The target is a transposase IS200-like domain-containing protein from Parabacteroides: MKQYNPDIYHRHSIRLKGYDYSQEGLYFITICTQNHKHLFGEIKNVPHIGTVGAGSACPESNINIPQMILNPYGEIIQQCYWDLEHKYPNIECCEYVIMPNHFHAIIQIDRDAFRAGEPRPYVVTLGHIVGYFKYQSTKMINLHGQKLWQRNYYEHIIRDEKAYHNISNYILNNPAQWAYDRLR

The starting design is a 90-residue minibinder: MSPFERLRRMGRRIRRRRIRAELYELLEVADRGNNEEVLAEFEQVVRQNRSLLPRDFPPGQVLTIEAMRELLAYVEREEADDDDDDERRQ

Computed backbone of the complex, before any changes:
Amino acid sequence: MKQYNPDIYHRHSIRLKGYDYSQEGLYFITICTQNHKHLFGEIKNVPHIGTVGAGSACPESNINIPQMILNPYGEIIQQCYWDLEHKYPNIECCEYVIMPNHFHAIIQIDRDAFRAGEPRPYVVTLGHIVGYFKYQSTKMINLHGQKLWQRNYYEHIIRDEKAYHNISNYILNNPAQWAYDRLR
Amino acid sequence: MSPFERLRRMGRRIRRRRIRAELYELLEVADRGNNEEVLAEFEQVVRQNRSLLPRDFPPGQVLTIEAMRELLAYVEREEADDDDDDERRQ
């Protein structure tokens, strides 16, 4: 099985020549803060409710695991992500993680997922969606002229079930891997 | 069914099964009287999965053990509907 390589998420977005990023599909994105500033909270080892389902969540249910604890800026990022579905009726906000200095998400674009009774929406690209997210979060956080986000972002087109599983697991396990995260 | 639609449905099914498993475990813990901790974790489940939840969930904007049972029932219905749709689309 091909291992996920986090090093590819440090570089500028590489857009495939001729690819139409308004097509329906699943897109993995990564957006990093300017200068890798830790703005959204911190990773803490916290007690986690058990995982085995048999007893009081088994004795290991009190194992401390790394979790992202959002601060007020992190809460704004989370709300801005969910608000994308209100702005763009043809997208779904899927798995995501907010890290202290970056954001990962899977965004689904579905050409046929329109609200009943609404006019057919104009074509929207992944770039438009990410641009709106960056704009709105920058406005709400308001660093008084300082940049919140790096100019570009990473994107990857999820083409099959294996890639989806690998990327989803990477997102969900990101806090546990923070100590070794190359985006740290 | 198109390749994208199959991938989309598979992704939603995976997420729903994950939610169901988490809610089931939380309800087992709640039966043993750890409601405050359970509701804190339930809040995280809701926050992480907003796109799969009813728009006005939780009812009255209050997180309760009953709201958790309602969400579990909702997720189980959505899984059953997905399975039926897959059979018909064969």
């Amino acid at each position: 099985m091909k291992q996920y390589n986090p090093d590819i998420y440090h570089r500028h977005s590489i857009r495939l020549k001729g690819y139409d990023y308004s097509q329906e599909g699943l897109y993995f994105i990564t957006i990093c803060t300017q200068n890798h500033k830790h703005l959204f909270g911190e990773i803490k080892n916290v007690p986690h409710i058990g995982t085995v389902g048999a007893g009081s969540a088994c004795p290991e249910s009190n194992i401390n695991i790394p979790q992202m604890i959002l601060n007020p800026y992190g809460e704004i990022i989370q709300q801005c992500y969910w608000d994308l579905e209100h702005k763009y009726p043809n997208i779904e906000c899927c798995e995501y993680v907010i890290m202290p200095n970056h954001f990962h998400a899977i965004i689904q674009i579905d050409r046929d997922a329109f609200r009943a009774g609404e006019p057919r929406p104009y074509v929207v690209t992944l770039g438009h969606i990410v641009g709106y997210f960056k704009y709105q979060s920058t406005k709400m956080i308001n660093l008084h002229g300082q940049k919140l986000w790096q100019r570009n972002y990473y994107e990857h087109i999820i083409r099959d079930e294996k890639a989806y599983h690998n990327i989803s697991n990477y997102i969900l396990n990101n806090p546990a891997q923070w100590a070794y995260d190359r985006l740290r | 069914m198109s390749p994208f639609e199959r991938l989309r449905r598979m992704g939603r099914r995976i997420r729903r099964r994950r939610i169901r498993a988490e809610l089931y475990e939380l309800l087992e813990v709640a039966d043993r009287g750890n409601n405050e901790e359970v509701l804190a974790e339930f809040e995280q489940v809701v926050r992480q999965n907003r796109s799969l939840l009813p728009r006005d969930f939780p009812p009255g904007q209050v997180l309760t053990i009953e709201a958790m049972r309602e969400l579990l029932a909702y997720v189980e219905r959505e899984e059953a509907d997905d399975d039926d749709d897959d059979e018909r689309r064969q």

The binder meets the site with two helices. On the first, Phe4 and Leu7 settle around the target's Leu26, Met10 and Ile14 lie against its Tyr164, and Arg12, Arg15 and Arg18 face an acidic strand carrying Glu92 and Glu95. The second helix reaches the target's Trp82 and Tyr96, and both helices touch a target loop at Ile49. Every structure and outcome we discuss is computed, with no measurement behind it. Each trial alters the incumbent, the best binder so far, and is compared with it.

We begin with Arg15Lys, and predicted affinity is far lower. Arg15 forms a salt bridge with the target's Glu92 and lies along Cys94 and Glu95; with lysine, the model cannot place the binder reliably. The charge is unchanged, so the site probably needs arginine's reach and its flat guanidinium group, which donates hydrogen bonds in several directions.

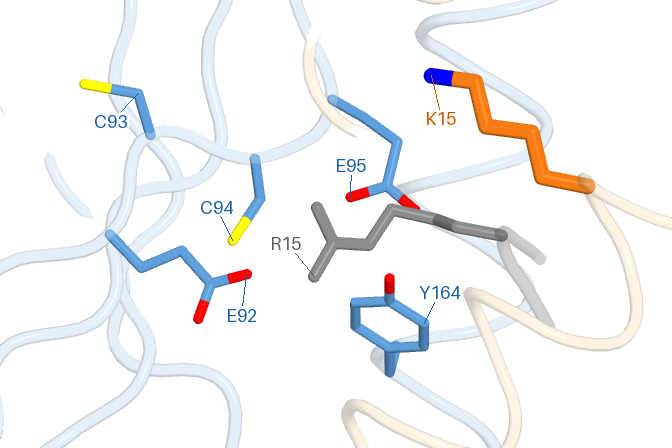
Arg15Lys beside the target's Glu92, Cys94 and Glu95, with the old side chain gray, the new one orange and target residues blue. Dashes in these pictures mark polar contacts in a single prediction; the text goes by what most predictions agree on, which may be fewer bonds.

The second trial combines Arg15Tyr, Gln48Val and Leu52Asn, for a large predicted loss. No dependable complex emerges. Originally, Gln48 rests on the target's Tyr96 and Leu52 grazes its Glu92. Tyrosine cannot replace Arg15's salt bridge, which may be explanation enough, but we cannot separate the substitutions.

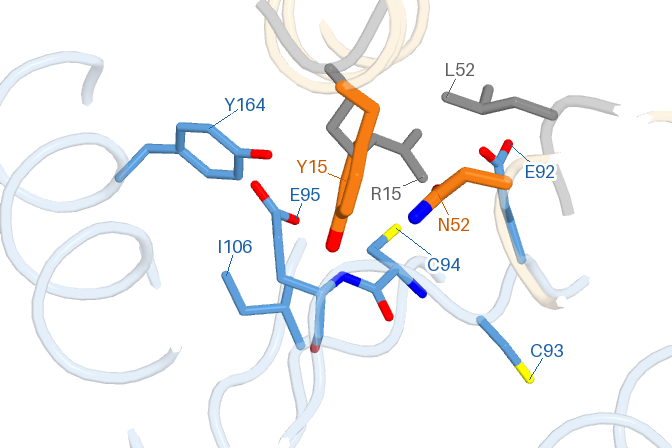
Arg15Tyr and Leu52Asn, laid onto the earlier design's pose, near the target's Glu92, Glu95 and Ile106.

Next come Arg8Gln, Arg15Lys and Glu37Met, which together underperform badly in silico. Arg8 normally contacts the target's Gln108, and Glu37 its Ile49, but the binder's position is now uncertain. Arg15Lys did this alone, so we learn only that its companions do not rescue it.

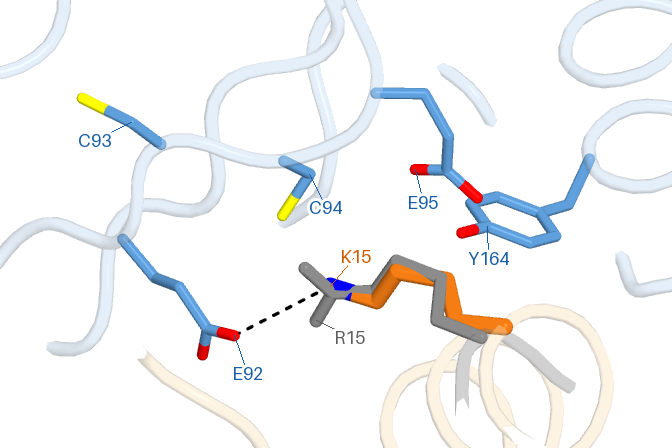
Arg15Lys near the target's Glu92, Cys94 and Glu95.

With Leu52Phe, the binder is predicted to bind much more weakly. The second helix loses leucine's faint contact with the target's Glu92. The binder's Gln48 gains a hydrogen bond to the Tyr96 backbone, but its Glu25 leaves Thr51 and its Arg47 loses a backbone hydrogen bond with Trp82. Perhaps leucine's shape helps seat the helix, and the ring disturbs that fit.

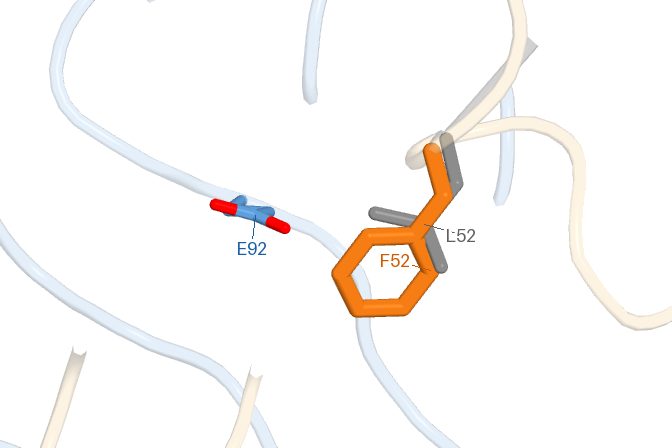
Leu52Phe beside the target's Glu92.

Glu28Arg, on the first helix, brings a predicted gain. Glutamate makes no lasting contact with the target, while arginine just brushes Ser56. The binder's Gln48 bonds to the Tyr96 backbone, but it also did so with Leu52Phe, so the contacts explain little. A more positive charge may suit this acidic site. Arg28 is carried forward.

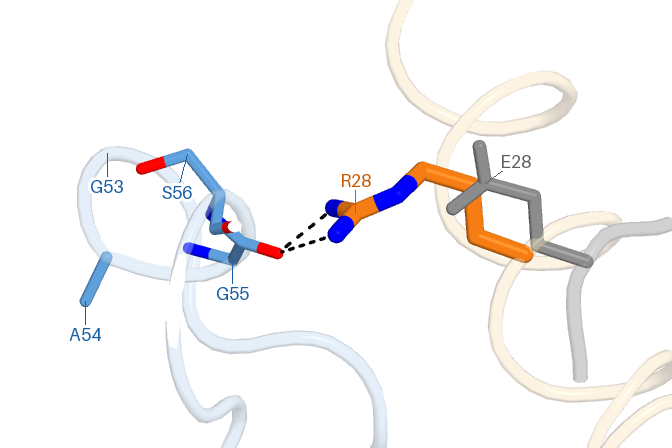
Glu28Arg beside the target loop from Gly53 to Ser56.

For Leu52Val, the predicted effect is negative. Valine also loses the light touch on the target's Glu92. The binder's Arg15 adds a salt bridge to Glu95 and a hydrogen bond to Tyr164, yet its Arg47 stops leaning on Trp82. Both a larger and a smaller side chain thus unsettle Arg47, suggesting that Leu52 has a supporting role.

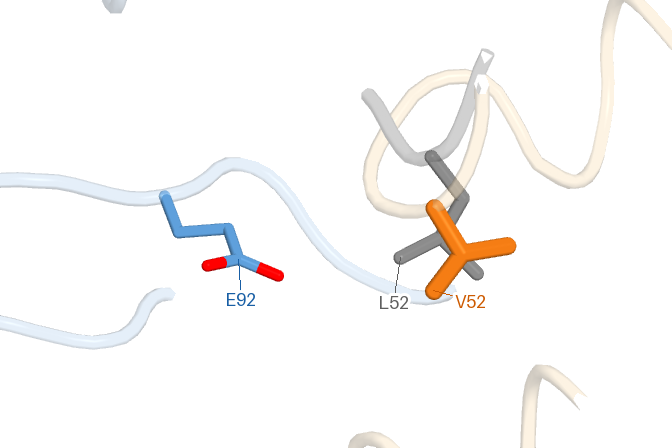
Leu52Val beside the target's Glu92.

Arg28Phe lowers predicted affinity. The glancing contact with the target's Ser56 disappears, and the ring finds no partner. Arginine now leads both an acidic and an aromatic residue here, consistent with a preference for positive charge at the edge of the site.

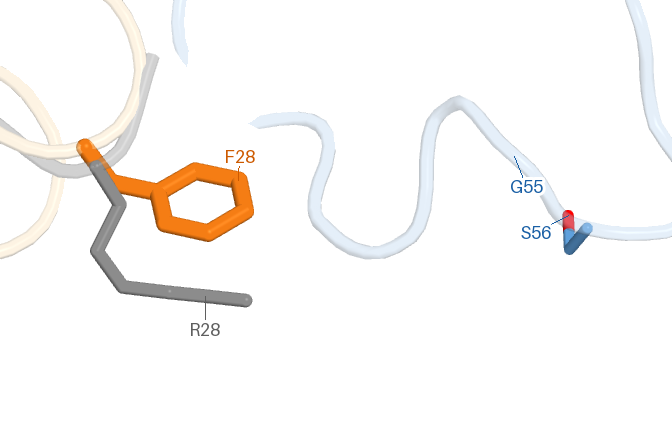
Arg28Phe near the target's Gly55 and Ser56.

We then take Phe4Ile, Arg15Ala and Arg47Ile together, and the predicted loss is large. In the incumbent, Phe4 nestles among the target's Glu24, Gly25, Leu26, Gln108 and Asp110, while Arg47 pairs with Glu75 and contacts Trp82 and Tyr96. With the ring and both arginines gone, no credible arrangement is found, and no single substitution can be blamed.

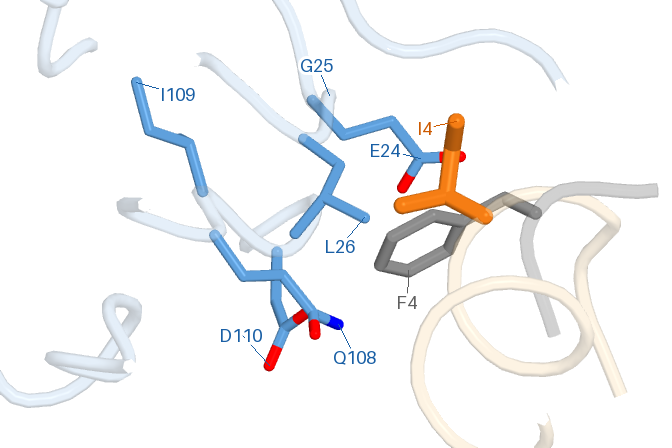
Phe4Ile among the target's Glu24, Gly25, Leu26, Gln108 and Asp110.

Ile14Asn underperforms in silico. Isoleucine lies against the target's Tyr164 and His165, whereas asparagine only skims Tyr164. On the second helix, Arg47 loses its packing against Trp82 and Gln48 its bond to the Tyr96 backbone. A small polar amide is probably a poor cover for this aromatic surface.

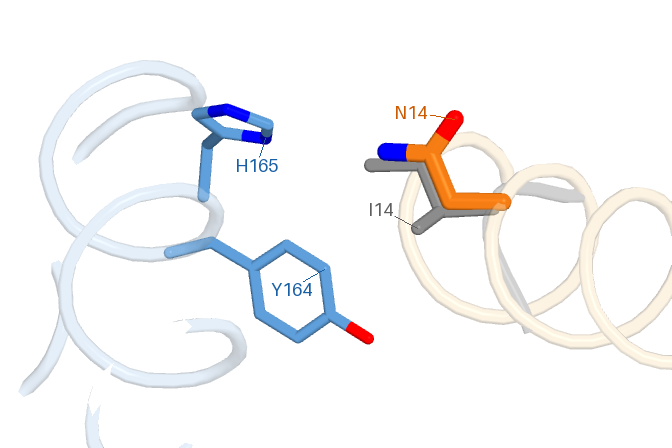
Ile14Asn beside the target's Tyr164 and His165.

After Arg18His, predicted affinity is far lower. Arg18 forms a salt bridge with the target's Glu95, hydrogen-bonds to Ser168 and rests against Leu172. Histidine is shorter and mostly neutral, so it likely cannot span these partners, and the model no longer settles on a binding mode.

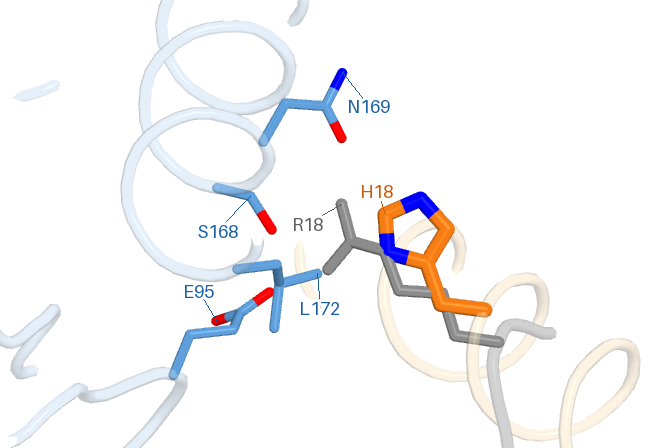
Arg18His near the target's Glu95, Ser168, Asn169 and Leu172.

The Arg32Ile variant is predicted to bind more weakly. Neither side chain at this first-helix position holds a consistent target contact, although the binder's Arg47 again slips from Trp82. The local contacts do not explain the result; the lost positive charge is one possibility.

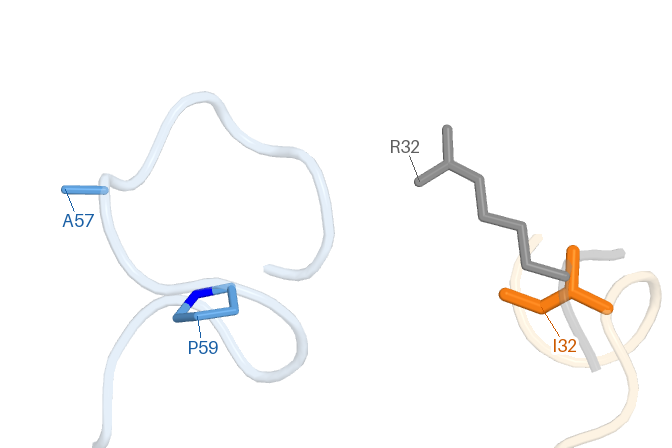
Arg32Ile near the target's Ala57 and Pro59.

Met10Arg, Arg18Tyr and Glu41Trp together have a strongly negative predicted effect. In the incumbent, Met10 contacts the target's Glu161 and Tyr164, and Glu41 hydrogen-bonds to its His48 and the Ile49 backbone. The variant cannot be placed with any certainty. Losing Arg18 is a plausible cause, given the histidine result, but the other substitutions may contribute.

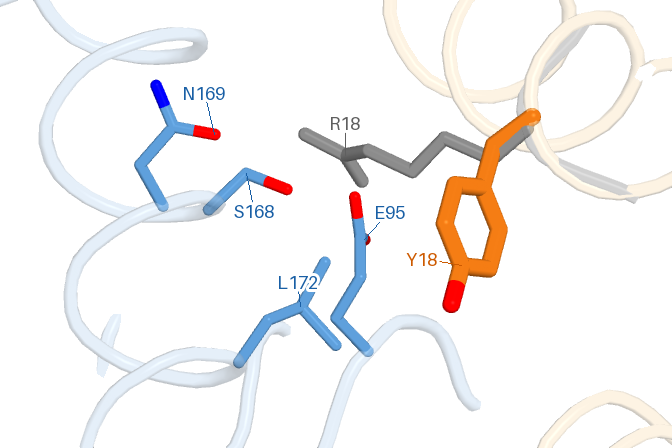
Arg18Tyr, laid onto the earlier design's pose, near the target's Glu95, Ser168 and Leu172.

Met10Phe outperforms the incumbent in silico. Phenylalanine keeps methionine's partners, the target's Glu161 and Tyr164, and the binder's Leu7 now reaches Glu161 too. Meanwhile its Ile14 gives up Tyr164, and its Gln48 loses the bond to the Tyr96 backbone. A rigid ring may fit against the tyrosine better than a flexible chain does. We keep Phe10.

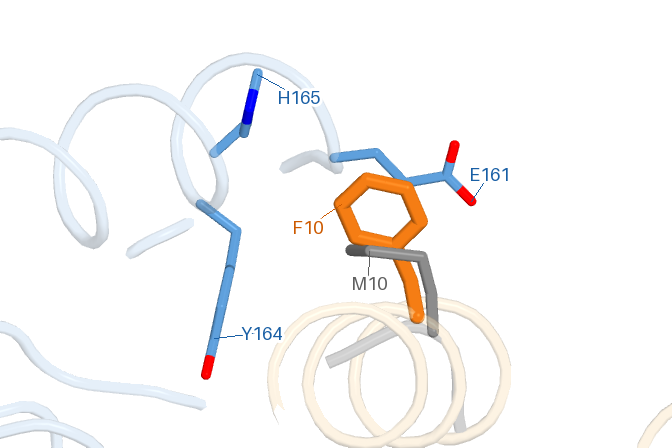
Met10Phe beside the target's Glu161, Tyr164 and His165.

Ala40Arg leaves predicted affinity essentially unchanged. Neither residue engages the target from this spot on the second helix. The binder's Arg47 picks up Gln78, while its Ile14 loses His165. Added positive charge evidently does not help everywhere, and Ala40 stays.

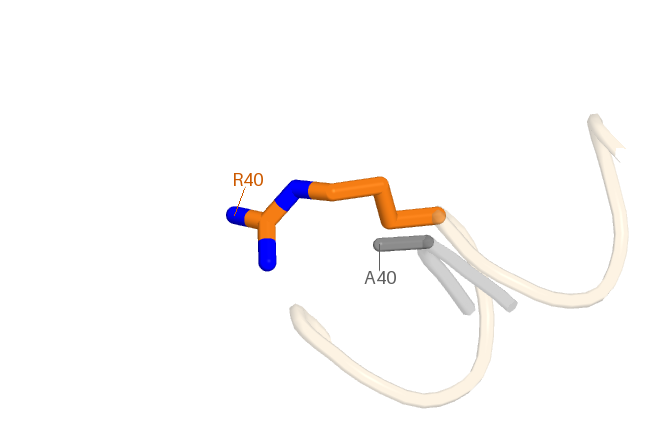
Ala40Arg, with no target residue close enough to be drawn.

Combining Arg15Leu, Glu22Leu and Arg50Ile gives a steep predicted loss. In the incumbent, Arg15 bridges to the target's Glu92 and Glu95, Arg50 leans on Trp82, and Glu22 has no regular partner. The complex becomes unresolved, as with every replacement of Arg15 we have seen, though the individual effects remain entangled.

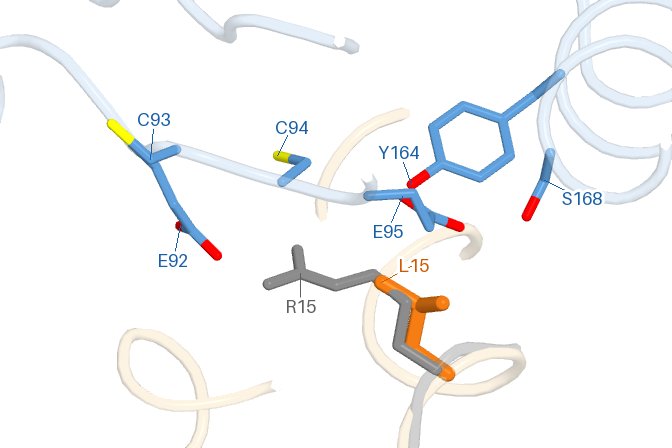
Arg15Leu, laid onto the earlier design's pose, near the target's Glu92, Cys94 and Glu95.

With Glu37Leu, Glu41Gln and Val62Gly, predicted affinity is higher. Glu37 only grazes the target's Ile49 and Asn62, whereas leucine sits against Pro47 and Ile49. Gln41 loses glutamate's hydrogen bond to the target's His48, but keeps contact with it and the bond to the Ile49 backbone. Position 62, in a binder loop, stays off the interface. Better nonpolar coverage and less negative charge could both help, but the credit belongs to the set, which is carried forward.

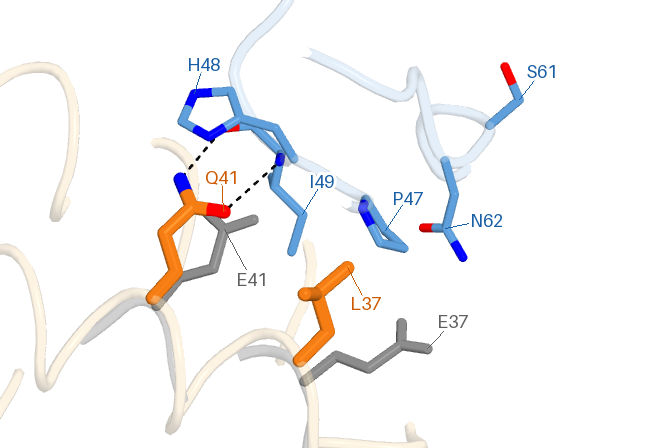
Glu41Gln and Glu37Leu beside the target's Pro47, His48 and Ile49.

The best design overall therefore carries Met10Phe, Glu28Arg, Glu37Leu, Glu41Gln and Val62Gly. It is predicted to bind far more tightly than the start, with a confidently modelled interface.

Its sequence is: MSPFERLRRFGRRIRRRRIRAELYELLRVADRGNNELVLAQFEQVVRQNRSLLPRDFPPGQGLTIEAMRELLAYVEREEADDDDDDERRQ

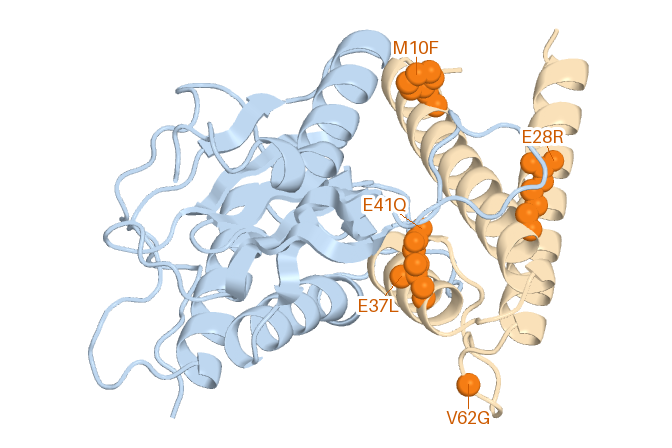
The whole final complex, with the target pale blue, the binder pale orange and side chains that differ from the start as orange spheres.

So what does this target want? Above all, the predictions favor arginine at binder positions 15 and 18, facing the target's Glu92 and Glu95. Even lysine falls short at 15, as does histidine at 18. Beside the target's Tyr164 and His165, they favor nonpolar side chains: phenylalanine at 10 and isoleucine at 14. At the target's Pro47 to Ile49 loop they favor leucine at 37 and glutamine at 41, though these were tested only together with Gly62.

The binder's Phe4, near the target's Leu26, and Arg47, at its Glu75 and Trp82, also carry the modelled interface, but neither was changed alone. At the margins, the predictions favor Arg28, Leu52 and Arg32, which in the final model reaches the target's Ala57 backbone and Pro59. They argue against a small polar residue at 14, nonpolar replacements for those outlying arginines, and resizing Leu52 merely because it seems to touch so little.